Interviewer: What surface of the target does this binder cover?

Designer: The target is a MarR family EPS-associated transcriptional regulator from an Omnitrophica bacterium, and the binder, a nanobody, comes to cover a patch where helices, strands and short loops meet. However plausible they seem, all the structures and binding effects here are computed, not measured.

Interviewer: The target's sequence is: MIEQAPREEILHIIRHLEDDPAATQRVLSNRLDISLGKTNYLLKELVKKGFIKVQSFSHNSGKLQKVNYLLTKEGFEERLRLTGYFLKAKEEEYNKMKKDWELLTNSPTQYSSSEVEKKPRRLLRLS

The starting nanobody is: QVQLVESGGGLVQAEGSLRLSCLVSGDISYFLSMGWYRQAPGKQREFVARIRYDGSTSYADSVRGRFTISKDNSKKTLYLQMGSLQPEDTAVYYCRLVSGEIYWGQGTQVTVSS

The two are predicted to dock like this:
Amino acid sequence: MIEQAPREEILHIIRHLEDDPAATQRVLSNRLDISLGKTNYLLKELVKKGFIKVQSFSHNSGKLQKVNYLLTKEGFEERLRLTGYFLKAKEEEYNKMKKDWELLTNSPTQYSSSEVEKKPRRLLRLS
Amino acid sequence: QVQLVESGGGLVQAEGSLRLSCLVSGDISYFLSMGWYRQAPGKQREFVARIRYDGSTSYADSVRGRFTISKDNSKKTLYLQMGSLQPEDTAVYYCRLVSGEIYWGQGTQVTVSS
Repeated sequence: MIEQAPREEILHIIRHLEDDPAATQRVLSNRLDISLGKTNYLLKELVKKGFIKVQSFSHNSGKLQKVNYLLTKEGFEERLRLTGYFLKAKEEEYNKMKKDWELLTNSPTQYSSSEVEKKPRRLLRLS
Repeated sequence: QVQLVESGGGLVQAEGSLRLSCLVSGDISYFLSMGWYRQAPGKQREFVARIRYDGSTSYADSVRGRFTISKDNSKKTLYLQMGSLQPEDTAVYYCRLVSGEIYWGQGTQVTVSS
């Protein structure tokens, strides 16, 4: 239960609703490449948490019901928090991978016998 | 209470340029996006350009490379710089703001003569 909500998909739904509040669940499902059932679930969770509100209205004839999924102020704040969270997480992942790659590409260099006193070599591969 | 007032429309010859303005009045504590839509006679209103709160932009394919959306926060004004205008760009242009509600301006007419 606790670990299974895909928080990044929440960010993606919110981002699409920013551009197109009138997007249908089918349109969202297709754009995000997730099932219609999962789309419905995530939208219901966003409404329950107060991050979006559902605004319905009818056309002139009264025969068509249209729905807007409007991001609330709380939803916009959550959008900002999620963006910051994933930015930091991806930056840390990138930095770890970059450091690993730099160490791997410098691994063929001769092992330094003076590790205790060694100043870091320049990270440039040419040295 | 948010109001949007477009200006800058008018008659221009093909290949000409025009800049639309959209003045935002009222208190907005946050916004998600601002944009321009247009409606030609007998056609549905269509998306033209959008600028999001983070400054990123999107354009309809039909205006890509010819139109530039921008905003000036100090003047509370959204702009659409339209270049290389063609008769097919003739329409009423509407400003839209999304901030928990959807706000529309009343529109400004752009007419491009050949």

Numbering runs sequentially along each chain, not by an antibody scheme. Every mutation is in the binder, and each variant is built on and compared with the reference, the best design so far. With Ser29Tyr in CDR1 and Arg52Lys in CDR2, is binding stronger or weaker?

Designer: Weaker, by prediction. One loop gains an aromatic ring and the other keeps its positive charge. Neither this variant nor the start can be placed reliably on the target, so contacts offer no explanation.

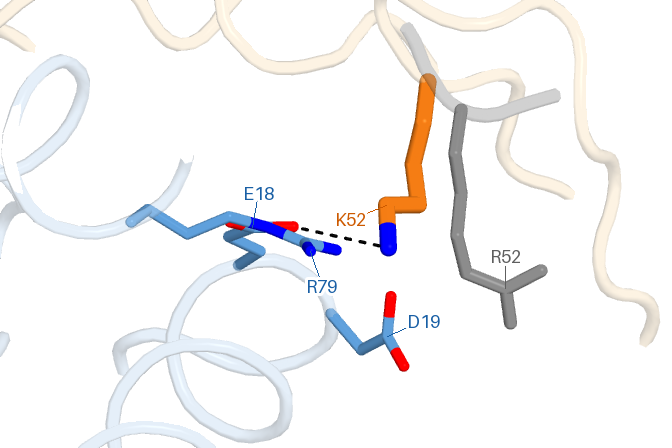
Arg52Lys is shown with target Glu18, Asp19 and Arg79, with the old side chain gray, the new one orange and target residues blue. In every panel, a dashed line is a polar contact in that particular model; only those that persist from model to model count as bonds in the text.

Interviewer: Does Ile102Glu, in CDR3, make a better or a worse binder?

Designer: A worse one, as modelled. A hydrophobic side chain becomes an acid, which may be costly to bury, though there is no dependable pose to confirm that.

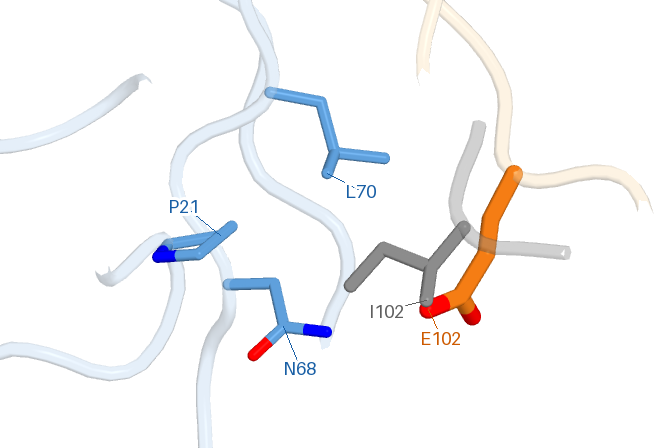
Ile102Glu is shown with target Pro21, Asn68 and Leu70.

Interviewer: What do Leu32Ile in CDR1 and Glu101Leu in CDR3 do to the interaction?

Designer: Nothing notable is predicted. Moving a branch point and removing a charge leave the binder's placement unresolved, and the start remains the reference.

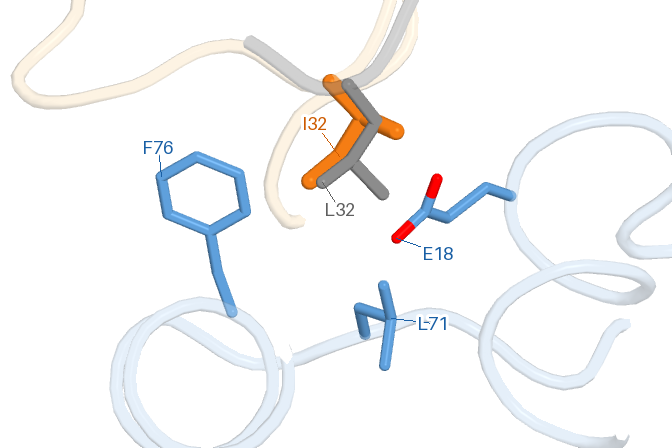
Leu32Ile is shown with target Glu18, Leu71 and Phe76.

Interviewer: Pick the word for binding with Arg50Asn in CDR2: stronger or weaker?

Designer: Weaker, in the prediction. The arginine's reach or positive charge may be useful, but without a settled pose that is only an inference.

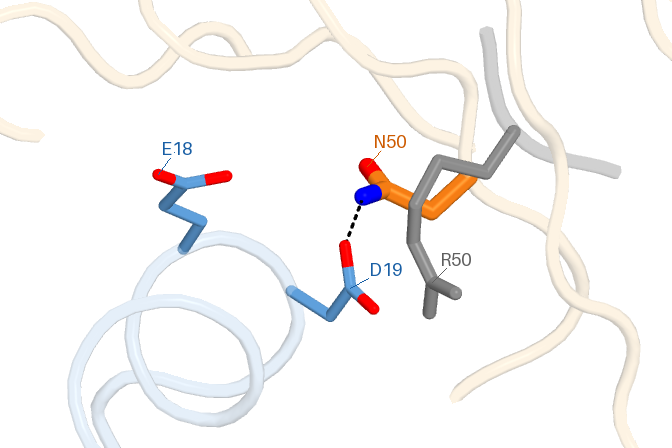
Arg50Asn is shown with target Glu18 and Asp19.

Interviewer: Is the binder better or worse with Arg96Lys and Glu101Asn in CDR3?

Designer: Neither; it is expected to stay comparable. One position remains basic, the other turns neutral, and there are still no trustworthy contacts to compare.

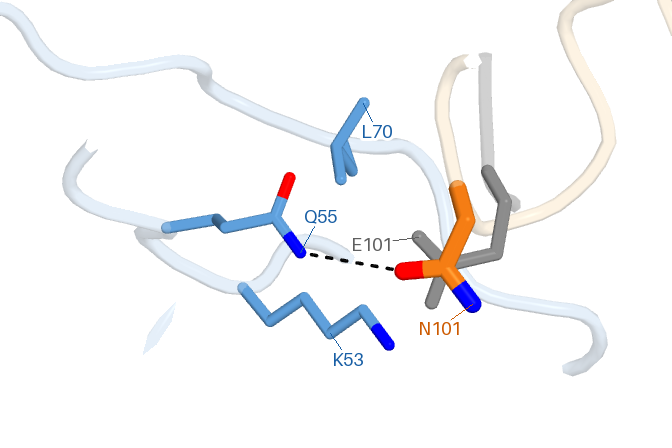
Glu101Asn is shown with target Lys53, Gln55 and Leu70.

Interviewer: Say what Gly100Glu and Ile102Leu, also in CDR3, do to the interaction.

Designer: They are predicted to tighten it, and both enter the reference. A well-defined pose now appears. Binder Glu100 makes a backbone hydrogen bond to target Lys53, rests against Thr72 and bonds to the backbone of Lys73, despite lying near the similarly charged Glu74. Binder Leu102 grazes target Pro21, Asn68 and Leu70. Replacing glycine may also steady the loop, but neither mutation can be credited alone.

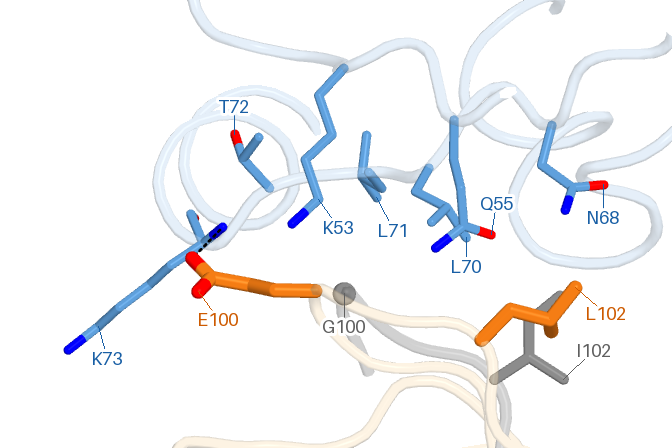
Gly100Glu and Ile102Leu are shown with target Lys53, Asn68, Leu70, Thr72 and Lys73.

Interviewer: Is binding stronger or weaker with Tyr30Asp in CDR1 and Leu102Asn?

Designer: Weaker, as computed. In the reference, binder Tyr30 hydrogen-bonds to the backbone of target Leu71, Thr72 and Lys73 and lies against the latter two. With small polar groups replacing both that ring and the leucine, the pose becomes uncertain, perhaps for lack of nonpolar surface.

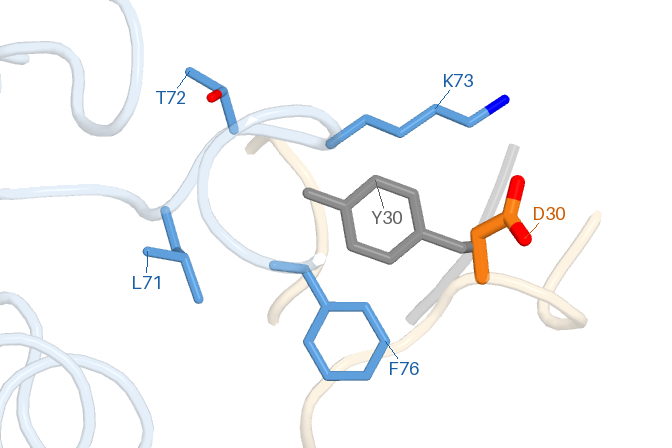
Tyr30Asp is shown with target Leu71, Thr72, Lys73 and Phe76, with the variant laid onto the reference pose.

Interviewer: Do Tyr30Glu and Leu32Asn make a better or a worse binder?

Designer: Neither, by prediction, so the reference stays. Binder Glu30 trades the tyrosine's contacts for a salt bridge to target Lys73. Where binder Leu32 nestles against target Leu71 and Phe76, asparagine bonds to the Leu71 backbone and touches Lys73. The pose shifts, with binder Arg50 gaining a salt bridge to target Glu18 and binder Arg52 losing its bridge to target Asp19. Gains and losses seem to cancel.

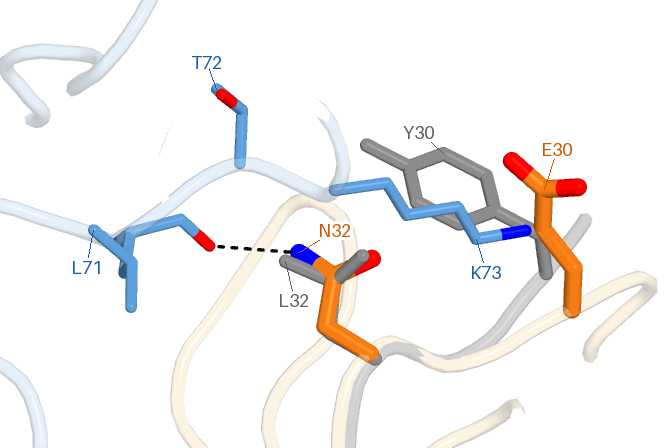
Tyr30Glu and Leu32Asn are shown with target Leu71, Thr72 and Lys73, with the old binder laid onto the new pose.

Interviewer: What happens to the interaction with Tyr30Phe and Ser33Trp in CDR1?

Designer: It tightens in the model, and both are carried forward. Lacking the hydroxyl, binder Phe30 gives up the tyrosine's hydrogen bonds, but it lies against target Phe76 as well as Thr72 and Lys73. Binder Trp33 hydrogen-bonds to the backbone of target Glu18, a residue the serine only brushes. Elsewhere, binder Leu32 gains contact with target Glu18, while binder Arg96 loses its bond to target Asp19. Either mutation could supply the gain.

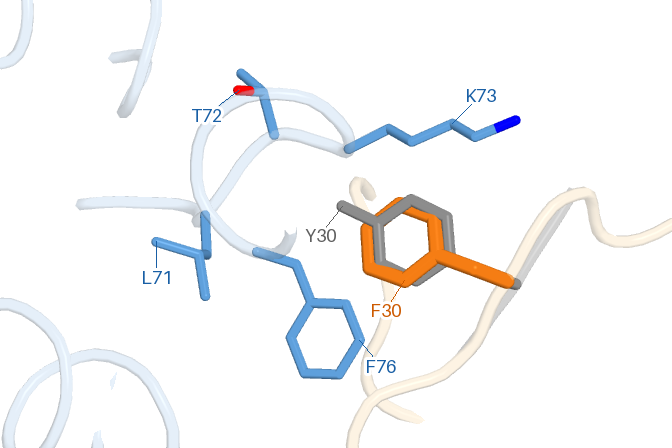
Tyr30Phe is shown with target Leu71, Thr72, Lys73 and Phe76.

Interviewer: Which word fits Ser99Leu with Glu100Trp in CDR3: stronger or weaker?

Designer: Neither; predicted binding is about equal, and the pair is dropped. Binder position 99 only skims the target either way. Binder Trp100 keeps the backbone bond to target Lys53 and reaches Phe76, but loses the bond to Lys73. Binder Phe30 also comes away from target Thr72 and Lys73, so the two rings may compete for one surface.

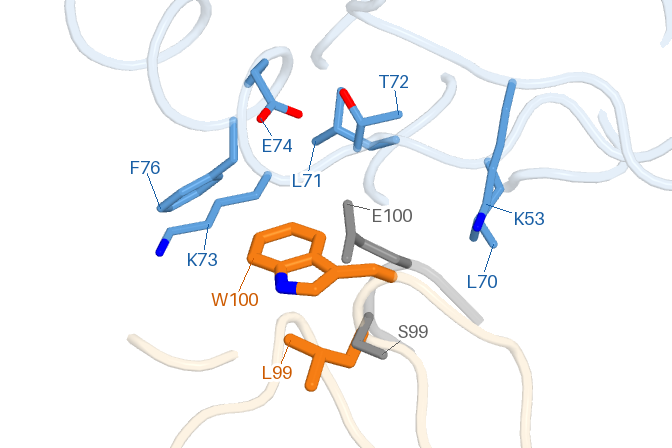
Glu100Trp and Ser99Leu are shown with target Lys53, Leu70, Leu71, Thr72, Lys73 and Phe76.

Interviewer: Do Val98Pro and Leu102Val, in the same loop, give a better or a worse binder?

Designer: A far worse one is predicted. In the reference, binder Val98 lightly touches target Pro21, and binder Leu102 sits against target Asn68 and Leu70. The variant has no reliable placement. Proline may distort the loop, or the shorter valine may fall short of its partners.

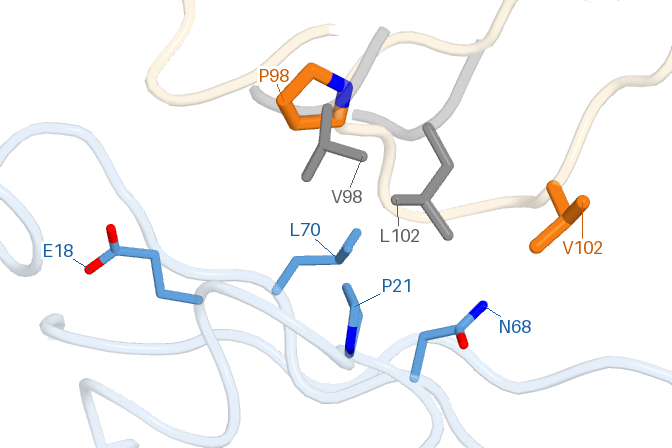
Leu102Val and Val98Pro are shown with target Glu18, Pro21, Asn68 and Leu70, with the variant laid onto the reference pose.

Interviewer: Say what Asp54Tyr in CDR2 does to the interaction.

Designer: Nothing notable; the modelled interaction holds, as does the reference. The aspartate has no lasting contact, whereas the tyrosine meets target Phe76. Binder Tyr53 loses its own contact with that ring, so one aromatic appears simply to replace another.

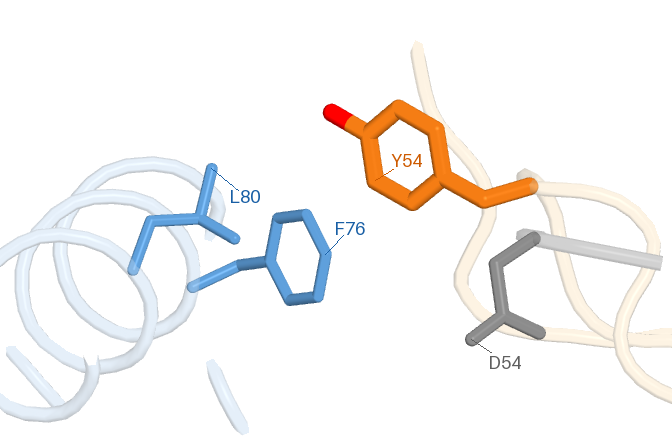
Asp54Tyr is shown with target Phe76 and Leu80.

Interviewer: Is binding stronger or weaker with Ser58Asp in CDR2?

Designer: Stronger, by prediction, and this becomes the reference. Neither serine nor aspartate touches the target consistently, so the contacts do not explain the gain.

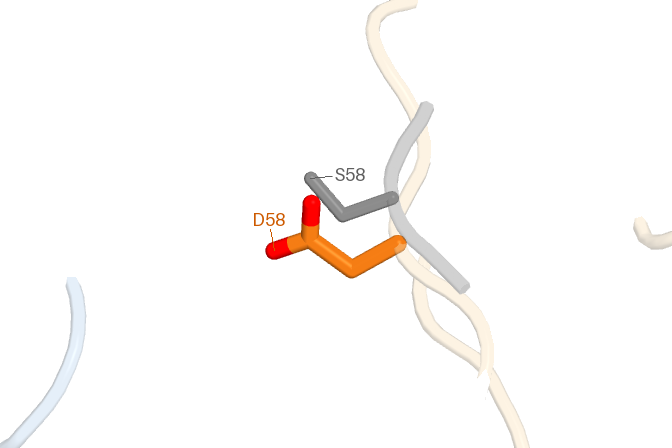
Ser58Asp is shown with no target residue near enough to draw.

Interviewer: Is the binder better or worse with Leu32Val and Glu100Met?

Designer: Far worse, as computed. In the reference, binder Leu32 fits against target Glu18, Leu71 and Phe76, while binder Glu100 bonds to target Lys53 and Lys73. The variant's pose is unresolved. Valine's shorter reach or methionine's lack of a carboxylate could be responsible.

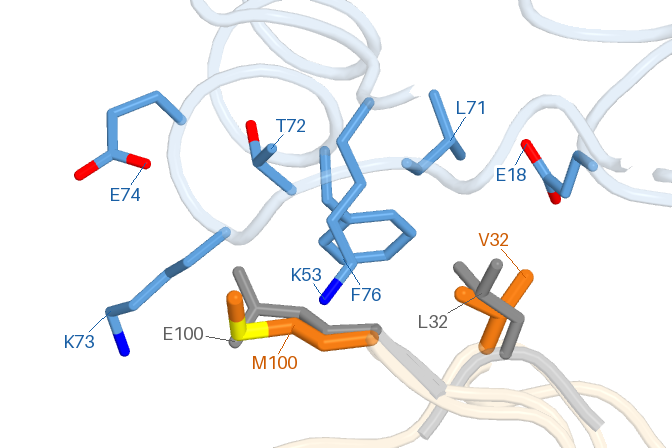
Glu100Met and Leu32Val are shown with target Glu18, Lys53, Leu71, Lys73 and Phe76.

Interviewer: What do Tyr53Asn and Asp54Tyr together do to the interaction?

Designer: They are expected to tighten it, and both are kept. Binder Asn53 retains the contact with target Phe76. Binder Tyr54, unlike the aspartate, lies against target Phe76 and Glu18 and hydrogen-bonds to Glu18 and Arg79. Some contacts go, including the salt bridge from binder Arg50 to target Asp19. Since Asp54Tyr alone is neutral on an earlier reference, a smaller neighbour may give the tyrosine room, although no variant isolates Tyr53Asn.

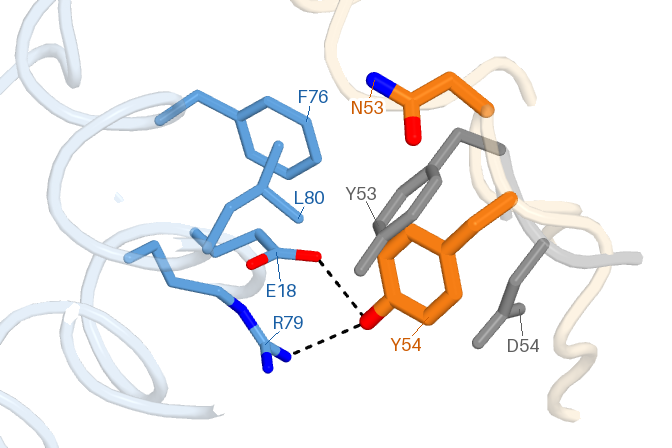
Tyr53Asn and Asp54Tyr are shown with target Glu18, Phe76, Arg79 and Leu80.

Interviewer: Pick the word for binding with Glu100Pro: stronger or weaker?

Designer: Weaker, in the model. Proline keeps the backbone bond to target Lys53 but loses the contact with Thr72 and the bond to Lys73. Binder Phe30 also leaves target Thr72. These losses seem to outweigh any relief from removing a negative charge near target Glu74.

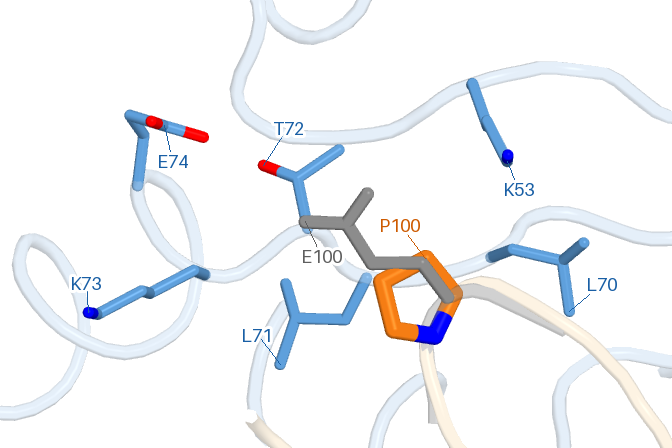
Glu100Pro is shown with target Lys53, Thr72, Lys73 and Glu74.

Interviewer: Do Phe30Val and Glu100Thr make a better or a worse binder?

Designer: A far worse one, by prediction. Both original residues engage target Thr72 and Lys73, and the variant has no dependable pose. Short, branched side chains may be unable to cover that stretch, though their effects cannot be separated.

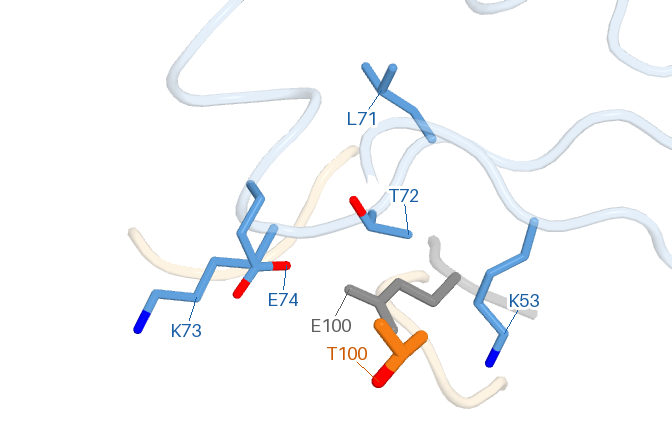
Glu100Thr is shown with target Lys53, Thr72, Lys73 and Glu74.

Interviewer: What does Trp33Leu do to the interaction?

Designer: It loosens the predicted interaction greatly. Tryptophan bonds to the backbone of target Glu18 and rests on Asp19, whereas leucine only leans against Glu18. Binder Arg50 also loses its bond to the backbone of target Asp19. Leucine has neither the indole's hydrogen-bond donor nor its broad face, which probably explains the drop.

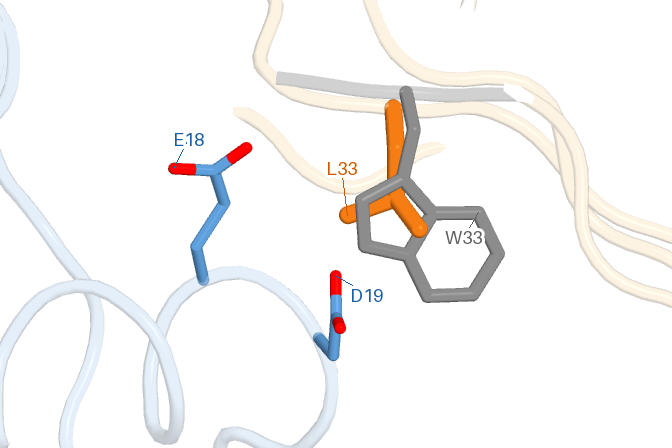
Trp33Leu is shown with target Glu18 and Asp19.

Interviewer: Which design is best overall?

Designer: The one carrying Tyr30Phe, Ser33Trp, Tyr53Asn, Asp54Tyr, Ser58Asp, Gly100Glu and Ile102Leu. It is predicted to bind far better than the start, with a confidently modelled interface. Its sequence is: QVQLVESGGGLVQAEGSLRLSCLVSGDISFFLWMGWYRQAPGKQREFVARIRNYGSTDYADSVRGRFTISKDNSKKTLYLQMGSLQPEDTAVYYCRLVSEELYWGQGTQVTVSS

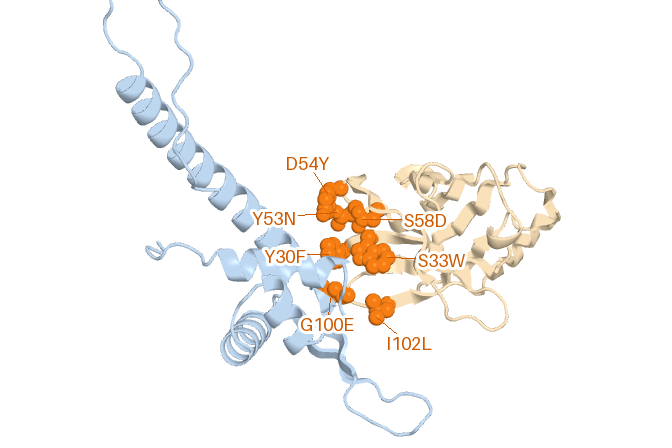
The whole final complex is shown with the target pale blue, the binder pale orange and the side chains that differ from the start as orange spheres.

Interviewer: So what does this target want from a binder?

Designer: Around target Glu18 and Asp19, the predictions favor hydrogen-bond donors and positive charge. The binder supplies Trp33 and Arg50 for the backbone, Arg52 for a salt bridge, and Tyr54, beside a small Asn53, to link target Glu18 and Arg79.

Over target Leu71 to Lys73 and Phe76, they favor nonpolar cover from binder Phe30 and Leu32, with binder Glu100 adding both reach and hydrogen bonds. Binder Leu102 suits target Asn68 and Leu70. Binder Asp58 is favored for no evident reason, even though it ends up near the like charge of target Asp19.

In the binder, the single mutations argue against leucine at 33, asparagine at 50, proline at 100 and glutamate at 102. Valine at 30, 32 or 102, proline at 98, and methionine or threonine at 100 all accompany large predicted losses, but only in pairs, so their individual costs are uncertain. Overall, the predictions favor side chains long enough to cover the target's nonpolar surface, with polar groups placed to meet its exposed backbone.